# Reading a nanobody interface, swap by swap

The starting design is a 115-residue nanobody (VHH) that rests against 3-hydroxyacyl-[acyl-carrier-protein] dehydratase from Sphingobacterium, using all three of its binding loops (CDRs).

Target sequence: MVLADFYTIHNSQVREDGKYLMEIGIHPDHPIFNGHFPGRPVTPGVCMLQIIKNITEDLLRTKLRMRSAKNIRFYAIIDPSVHSMLTLELAVQETETIQIKANCSFDDTLALKMELNFCRTYPVV

Starting binder: QVQLQESGGGLVQAGGSLRLSCAVSGITVEDAFMYWYRQAPGKQRELVAIIIVDDFTFYADSAKGRFTISRDNTKNTVYLQMDNLKPEDTAVYYCNAIGDSGNYWGQGTQVTVSS

Predicted starting complex, target first:
């Protein structure tokens, strides 16, 4: 699983409205944060996309291929050296495809929103 | 050890095109998040383009419609096709790889667009 050593899921629950809430710890000492040219990382947004894909695959017990990512909004920098615990809220809708609306926050600060669309891959058959 | 080597930079007139290459060894580009960044003199490094697992791509607004990121998994190489270049595209362009084993950077290639 891509990025398996990057994060830990500490808690997960399903809300009464059917949304999933998860507490995720990002490992600030992970080698992925080492770089030859220090600068503003864009890595957390793409890493969060992969984390959401991994979580969705686990929730649905199937492999997924991403079809689209829309309405990506970055509201705050996710710096795991300062804030390593994130709250992820996922609204999952299954039709012919799998639509995800995701919000990521820390300390009640909204950091990221995105809408993802996946399709199932073989080996569901 | 992981190595990223950029090439294809140079001097080009405005409106021209360049294709940058990033040859990768030590990791498989198919399994990694591959990025192009650029840094102009006196400016902060900024994202240009991303290609992730499943070949899904993202572009910065300044690159959208003019630049195309792609990869050739058989050559373990990532490309940035840059069309309709402008003087403001002048920068050092960096390849970046993020995978399970770490975050790796190339040394950069200079792109200079003359007006």

Numbering runs sequentially along each chain and follows no antibody scheme. In the binder's CDR1, F33 lies against target L3, V46 and Q50, while Y35 joins I50 of CDR2 on the same helical V46. Binder I52, D54, F56 and F58 line the target strand from R65 to A69. In CDR3, I98 and N103 meet target I32, and D100 hydrogen-bonds to the backbone of target L3. Framework W105 touches target G35.

Every structure and outcome here is computed, and none is measured. Each mutant is made from and compared with the baseline, the best design so far.

## F56->W and N103->K

Binder F56 lies along target M66 to A69, and N103 touches target I32 and hydrogen-bonds to its backbone. The double mutant's predicted affinity is lower than the baseline's. No reliable pose emerges, and the larger ring cannot be judged apart from the new charge.

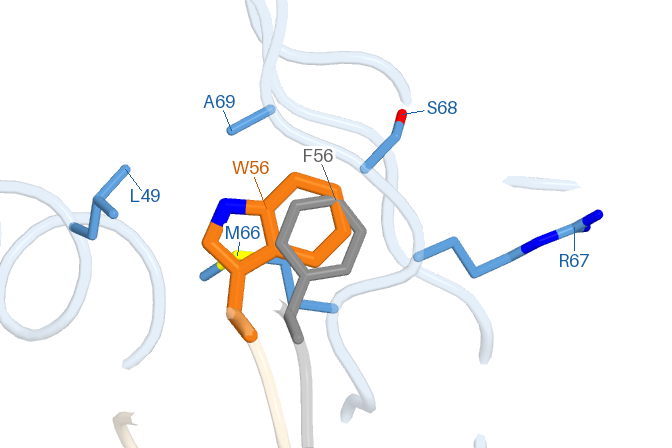
F56->W near target L49 and M66 to A69, with the old side chain gray, the new one orange and target residues blue. The close-ups each come from a single predicted structure, whose polar contacts are dashed; the description keeps to bonds found in a majority of the models.

## D100->W

Binder D100 hydrogen-bonds to the backbone of target L3. With tryptophan, modelled binding diminishes. The mutant's placement is uncertain, but an indole cannot accept a hydrogen bond as a carboxylate does, which may explain the loss.

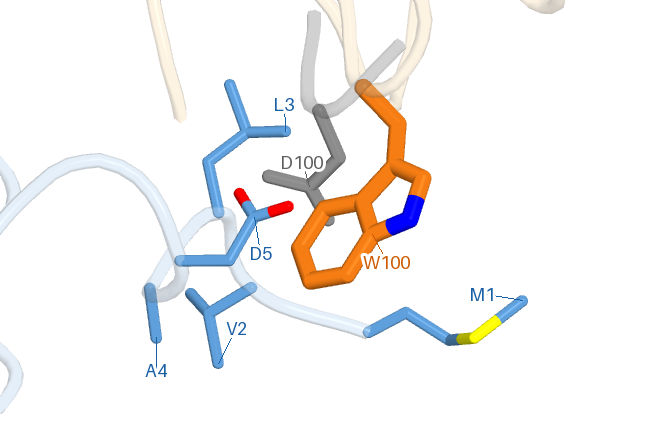
D100->W beside target M1 to D5.

## F33->Y

Binder F33 sits against target L3, V46 and Q50. The binder with tyrosine is predicted to underperform the baseline. Its contacts are unresolved; perhaps the added hydroxyl suits this largely nonpolar patch poorly.

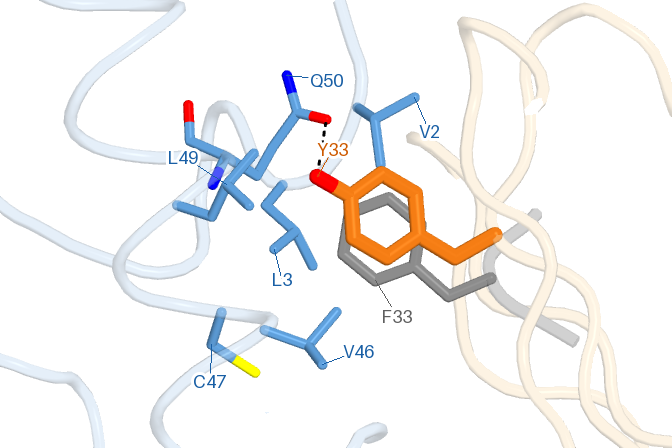
F33->Y among target V2, L3, V46 and Q50.

## V53->P and G99->A

Binder V53 grazes target Q50, and G99 has no consistent partner. This mutant's predicted affinity is much higher, and both swaps enter the baseline.

P53 still only grazes Q50, and A99 brushes target H30 and I32. Elsewhere, binder I98 gains target P44, N103 gains target G35, and W105 hydrogen-bonds to the G35 backbone, while F56 loses target A69. Both swaps restrict backbone freedom, so they may steady the loops in a useful shape, though neither can take the credit alone.

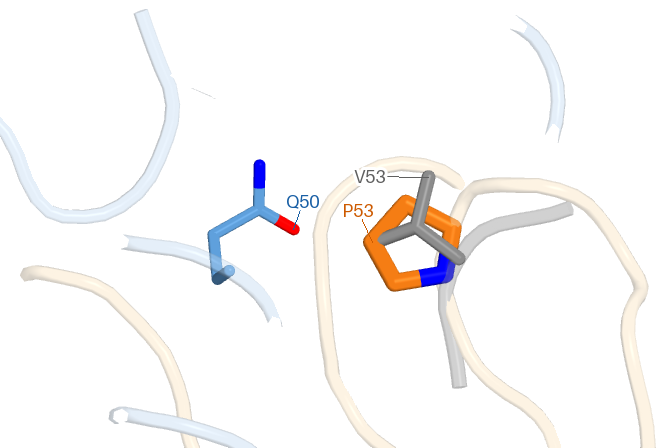
V53->P beside target Q50.

## G102->Q

Binder G102 lightly touches target P31 and I32. With glutamine, computed binding falls sharply. No dependable pose results; the loop may need glycine's small size or unusual backbone angles here.

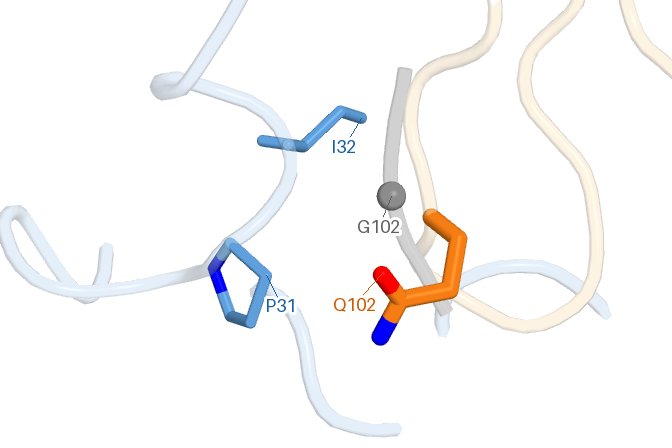
G102->Q near target P31 and I32.

## S101->L

Binder S101 only skims target P31. The leucine mutant is expected to underperform the baseline. L101 skims P31 too, so the contacts do not explain the loss.

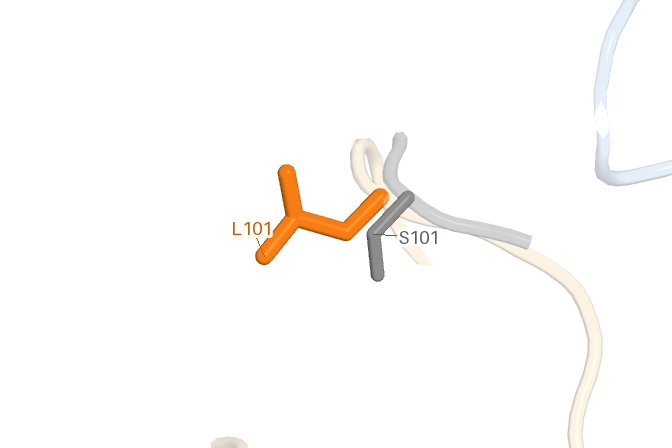
S101->L, with no target residue close enough to draw.

## S101->P

The same binder serine, at the edge of target P31, becomes proline. Predicted affinity is far below the baseline's. The binder cannot be placed with confidence. Since leucine also loses, this loop may prefer a small polar residue, with proline adding backbone strain.

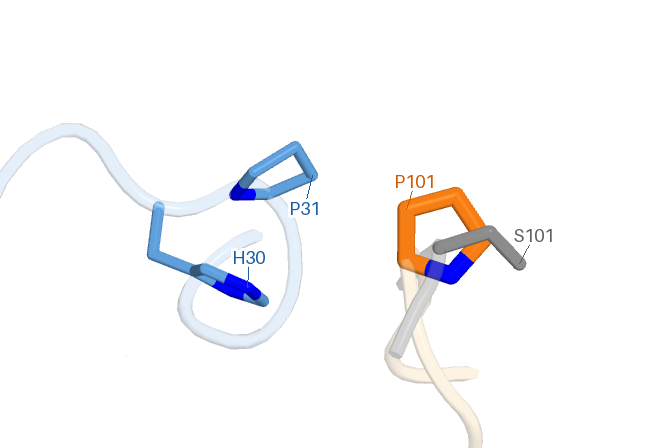
S101->P near target H30 and P31.

## D54->E and D100->G

In the baseline, binder D54 forms a salt bridge with target K53 and a hydrogen bond to the M66 backbone. Binder D100 bonds to the target's L3 backbone and, through its own backbone, to H30. With both swaps, modelled binding is greatly diminished. The pose is uncertain, and either lengthening one carboxylate side chain or removing the other could be responsible.

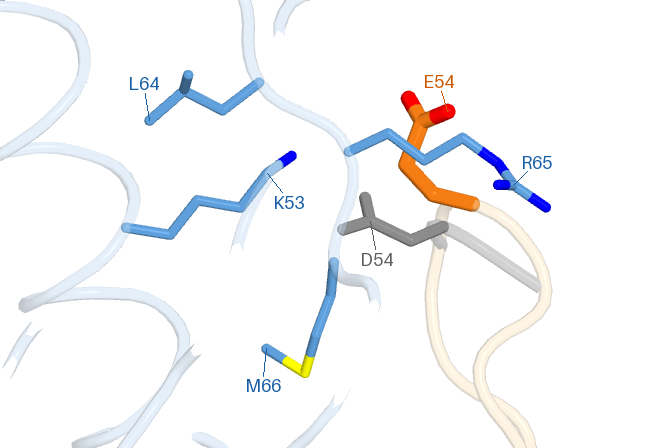
D54->E, laid onto the earlier design's pose, near target K53, R65 and M66.

## F33->S and F56->Y

Binder F33 covers target V2, L3, V46 and Q50, while F56 follows target M66 to S68. The mutant is predicted to fall far short of the baseline. It has no trustworthy pose. Losing the broad F33 ring is a plausible cause, but the tyrosine may contribute.

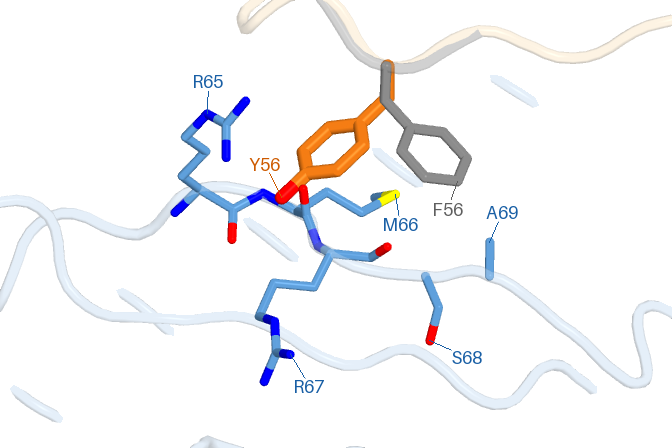
F56->Y, laid onto the earlier design's pose, along target R65 to A69.

## D100->F

Phenylalanine replaces the binder aspartate that bonds to target L3 and H30. Computed affinity is much lower than the baseline's. No clear placement emerges, but like tryptophan, this ring offers no substitute for the hydrogen bond to L3.

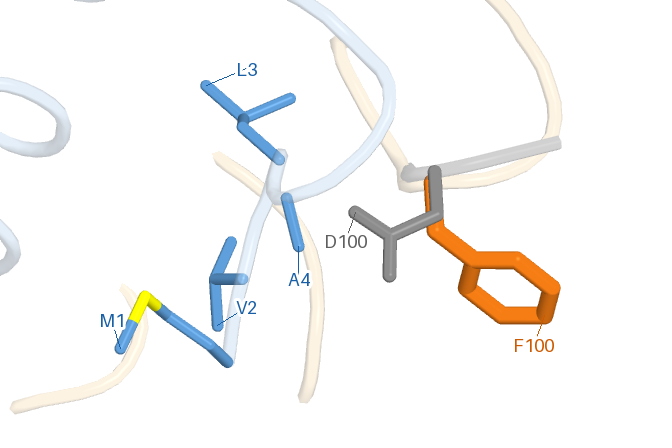
D100->F beside target M1 to A4.

## D54->E and F56->G

Binder D54 holds target K53 and M66, and F56 covers target M66 to S68. With these swaps, predicted binding drops steeply. The contacts cannot be read reliably. Moving the charge and deleting the ring might each loosen the hold on this strand.

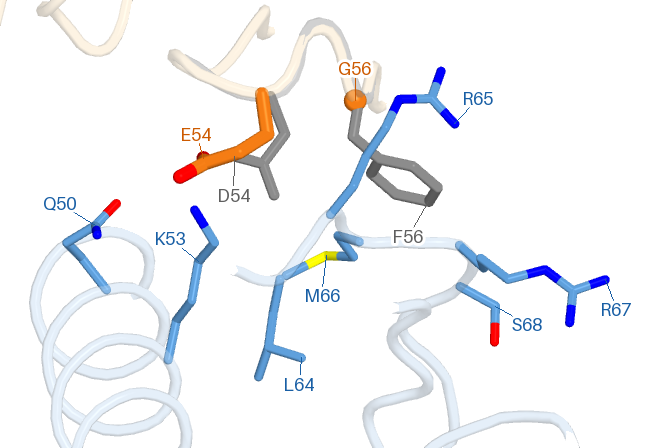
D54->E and F56->G, laid onto the earlier design's pose, near target K53 and L64 to S68.

## F58->Y and N103->I

Binder F58 meets target L49 and A69, while N103 touches target I32 and G35 and bonds to the I32 backbone. The mutant is expected to trail the baseline by a wide margin. Its pose is unresolved. A hydroxyl in a nonpolar spot or a branched side chain against the helix could be at fault.

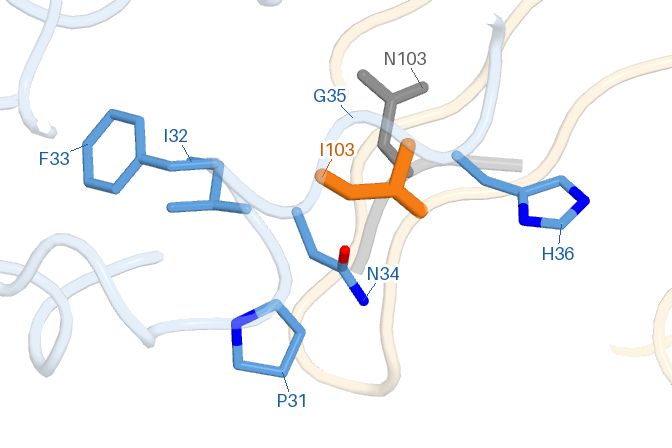
N103->I beside target P31 to H36.

## D100->Y

Binder D100, the partner of target L3 and H30, becomes tyrosine. Predicted affinity is far lower than the baseline's. Y100 makes neither hydrogen bond and only brushes target M1 and D5. All three aromatics lose here, suggesting that bulk cannot replace a well-placed polar group.

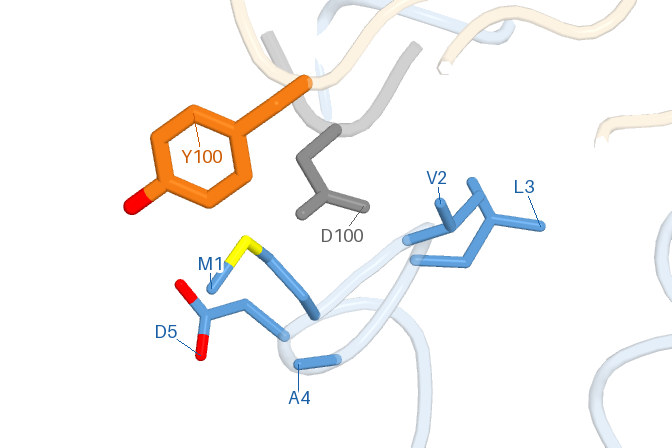
D100->Y beside target M1 to D5.

## D54->W

Binder D54 pairs with target K53 and bonds to the M66 backbone. With tryptophan, modelled binding weakens. The binder adopts a different pose, with W54 against target M66, R67 and S68. That packing apparently does not repay the lost polar bonds.

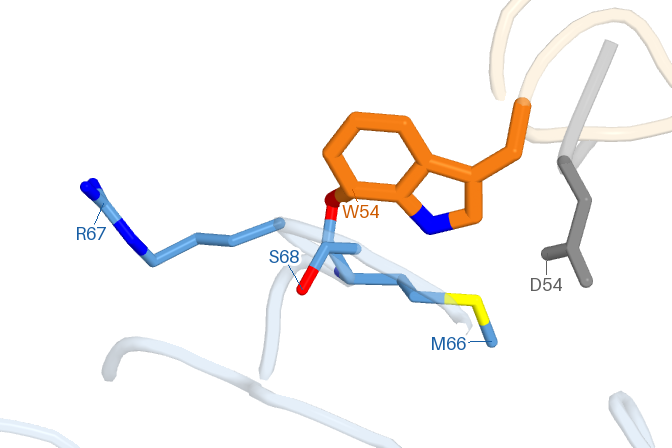
D54->W near target M66 to S68, with the old binder laid onto the new pose.

## N103->S

Binder N103 rests on target I32 and G35 and bonds to the I32 backbone. The serine mutant is predicted to outbind the baseline by a large margin, so S103 is carried forward with P53 and A99.

S103 keeps both packing contacts without the hydrogen bond, and binder F33 loses target V2. The contacts alone do not explain the gain. A smaller side chain may simply fit better against this helix.

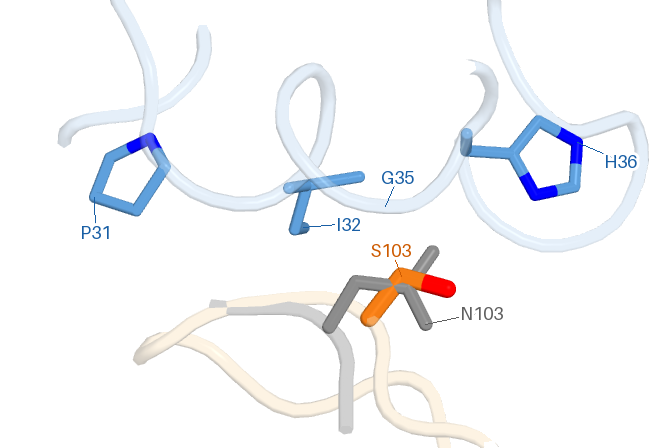
N103->S near target P31, I32, G35 and H36.

## I52->T

Binder I52 now makes only glancing contact with target M66. The mutant's predicted affinity is about the same, and the baseline keeps I52. T52 touches M66 just as lightly, while binder F58 gains M66 and D100 bonds to the backbone of target V2. So marginal a position probably tolerates either branched side chain.

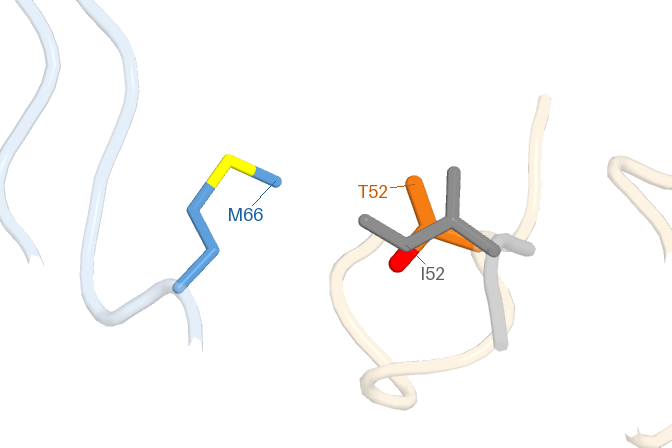
I52->T beside target M66.

## A99->D and S103->N

Binder A99 grazes target I32, and S103 lies on target I32 and G35. With both swaps, computed binding is much diminished. The pose shifts: D99 brushes target H30 and I32, N103 regains its I32 backbone bond, and binder R45 meets target F37. Undoing the serine probably accounts for some of the loss, while the new charge's share is unknown.

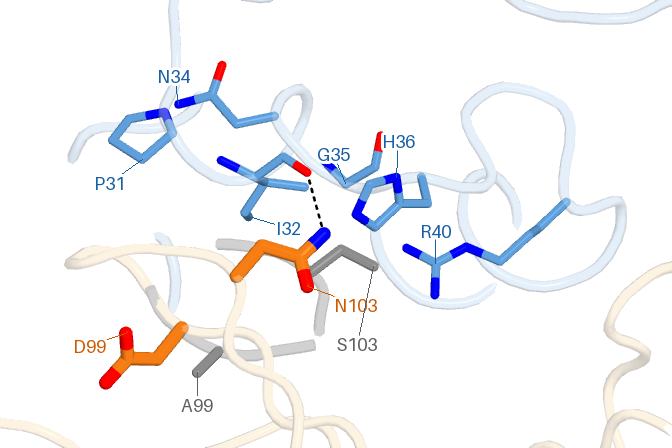
S103->N and A99->D near target P31, I32, G35 and H36.

## D54->E and F56->Y

Binder D54 engages target K53 and M66, and F56 now spans target M66 to A69. The mutant is predicted to underperform the baseline badly. In a shifted pose, E54 touches M66 but loses both polar bonds, and Y56 trades its packing for a hydrogen bond to the A69 backbone. Glutamate may be too long here, although it never appears without a second swap.

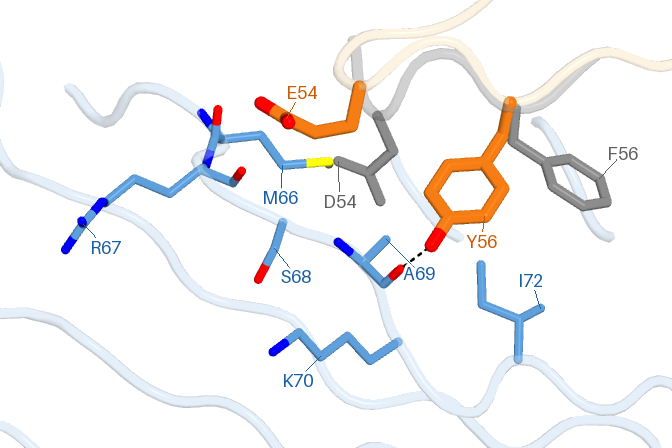
F56->Y and D54->E near target M66 to K70, with the old binder laid onto the new pose.

## Y35->F and G102->S

Binder Y35 leans on target V46, and G102 skims target P31 and I32. Predicted affinity is far below the baseline's. The pose shifts, bringing binder F35 and Y37 onto target H36 and F33 onto target L3, while S102 grazes P31. Binder F58, I98 and D100 lose their links to target A69, P44 and L3, respectively. A need for glycine would fit the G102->Q result, but the missing hydroxyl may also matter.

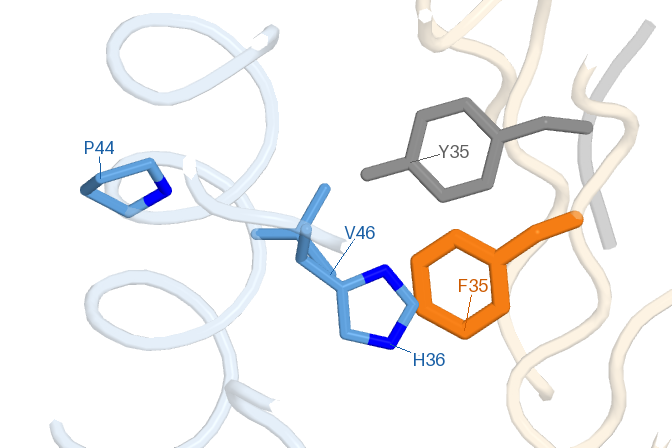
Y35->F near target H36, P44 and V46.

## The resulting design

The best design carries V53->P, G99->A and N103->S. It is predicted to bind far better than the start, and its interface is modelled with confidence.

Final binder: QVQLQESGGGLVQAGGSLRLSCAVSGITVEDAFMYWYRQAPGKQRELVAIIIPDDFTFYADSAKGRFTISRDNTKNTVYLQMDNLKPEDTAVYYCNAIADSGSYWGQGTQVTVSS

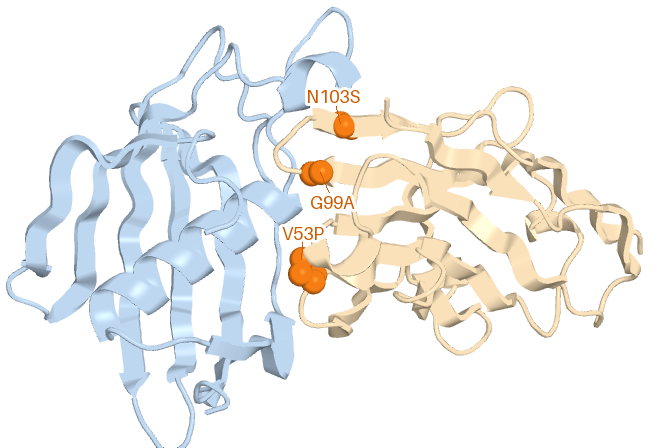
The final complex, with the target pale blue, the binder pale orange and side chains that differ from the start as orange spheres.

## What this target wants

The predictions favor a largely hydrophobic centre, with binder F33, Y35 and I50 around target V46, and F56 and F58 along the neighbouring strand. Short acidic side chains anchor the flanks: binder D54 to target K53 and M66, and binder D100 to target L3 and H30. Binder I98 supplies nonpolar contact with target I32 and P44, and W105 bonds to the backbone of target G35.

They also favor a compact CDR3, with S101, G102 and especially the small S103, along with the pairing of P53 and A99. Binder position 52 accepts isoleucine or threonine.

The swaps to avoid, by these predictions, are aromatics at 100, tryptophan at 54, tyrosine at 33, leucine or proline at 101, and glutamine at 102. Glutamate at 54 and changes at 35, 56 and 58 appear only in losing pairs, so the case against each is less certain.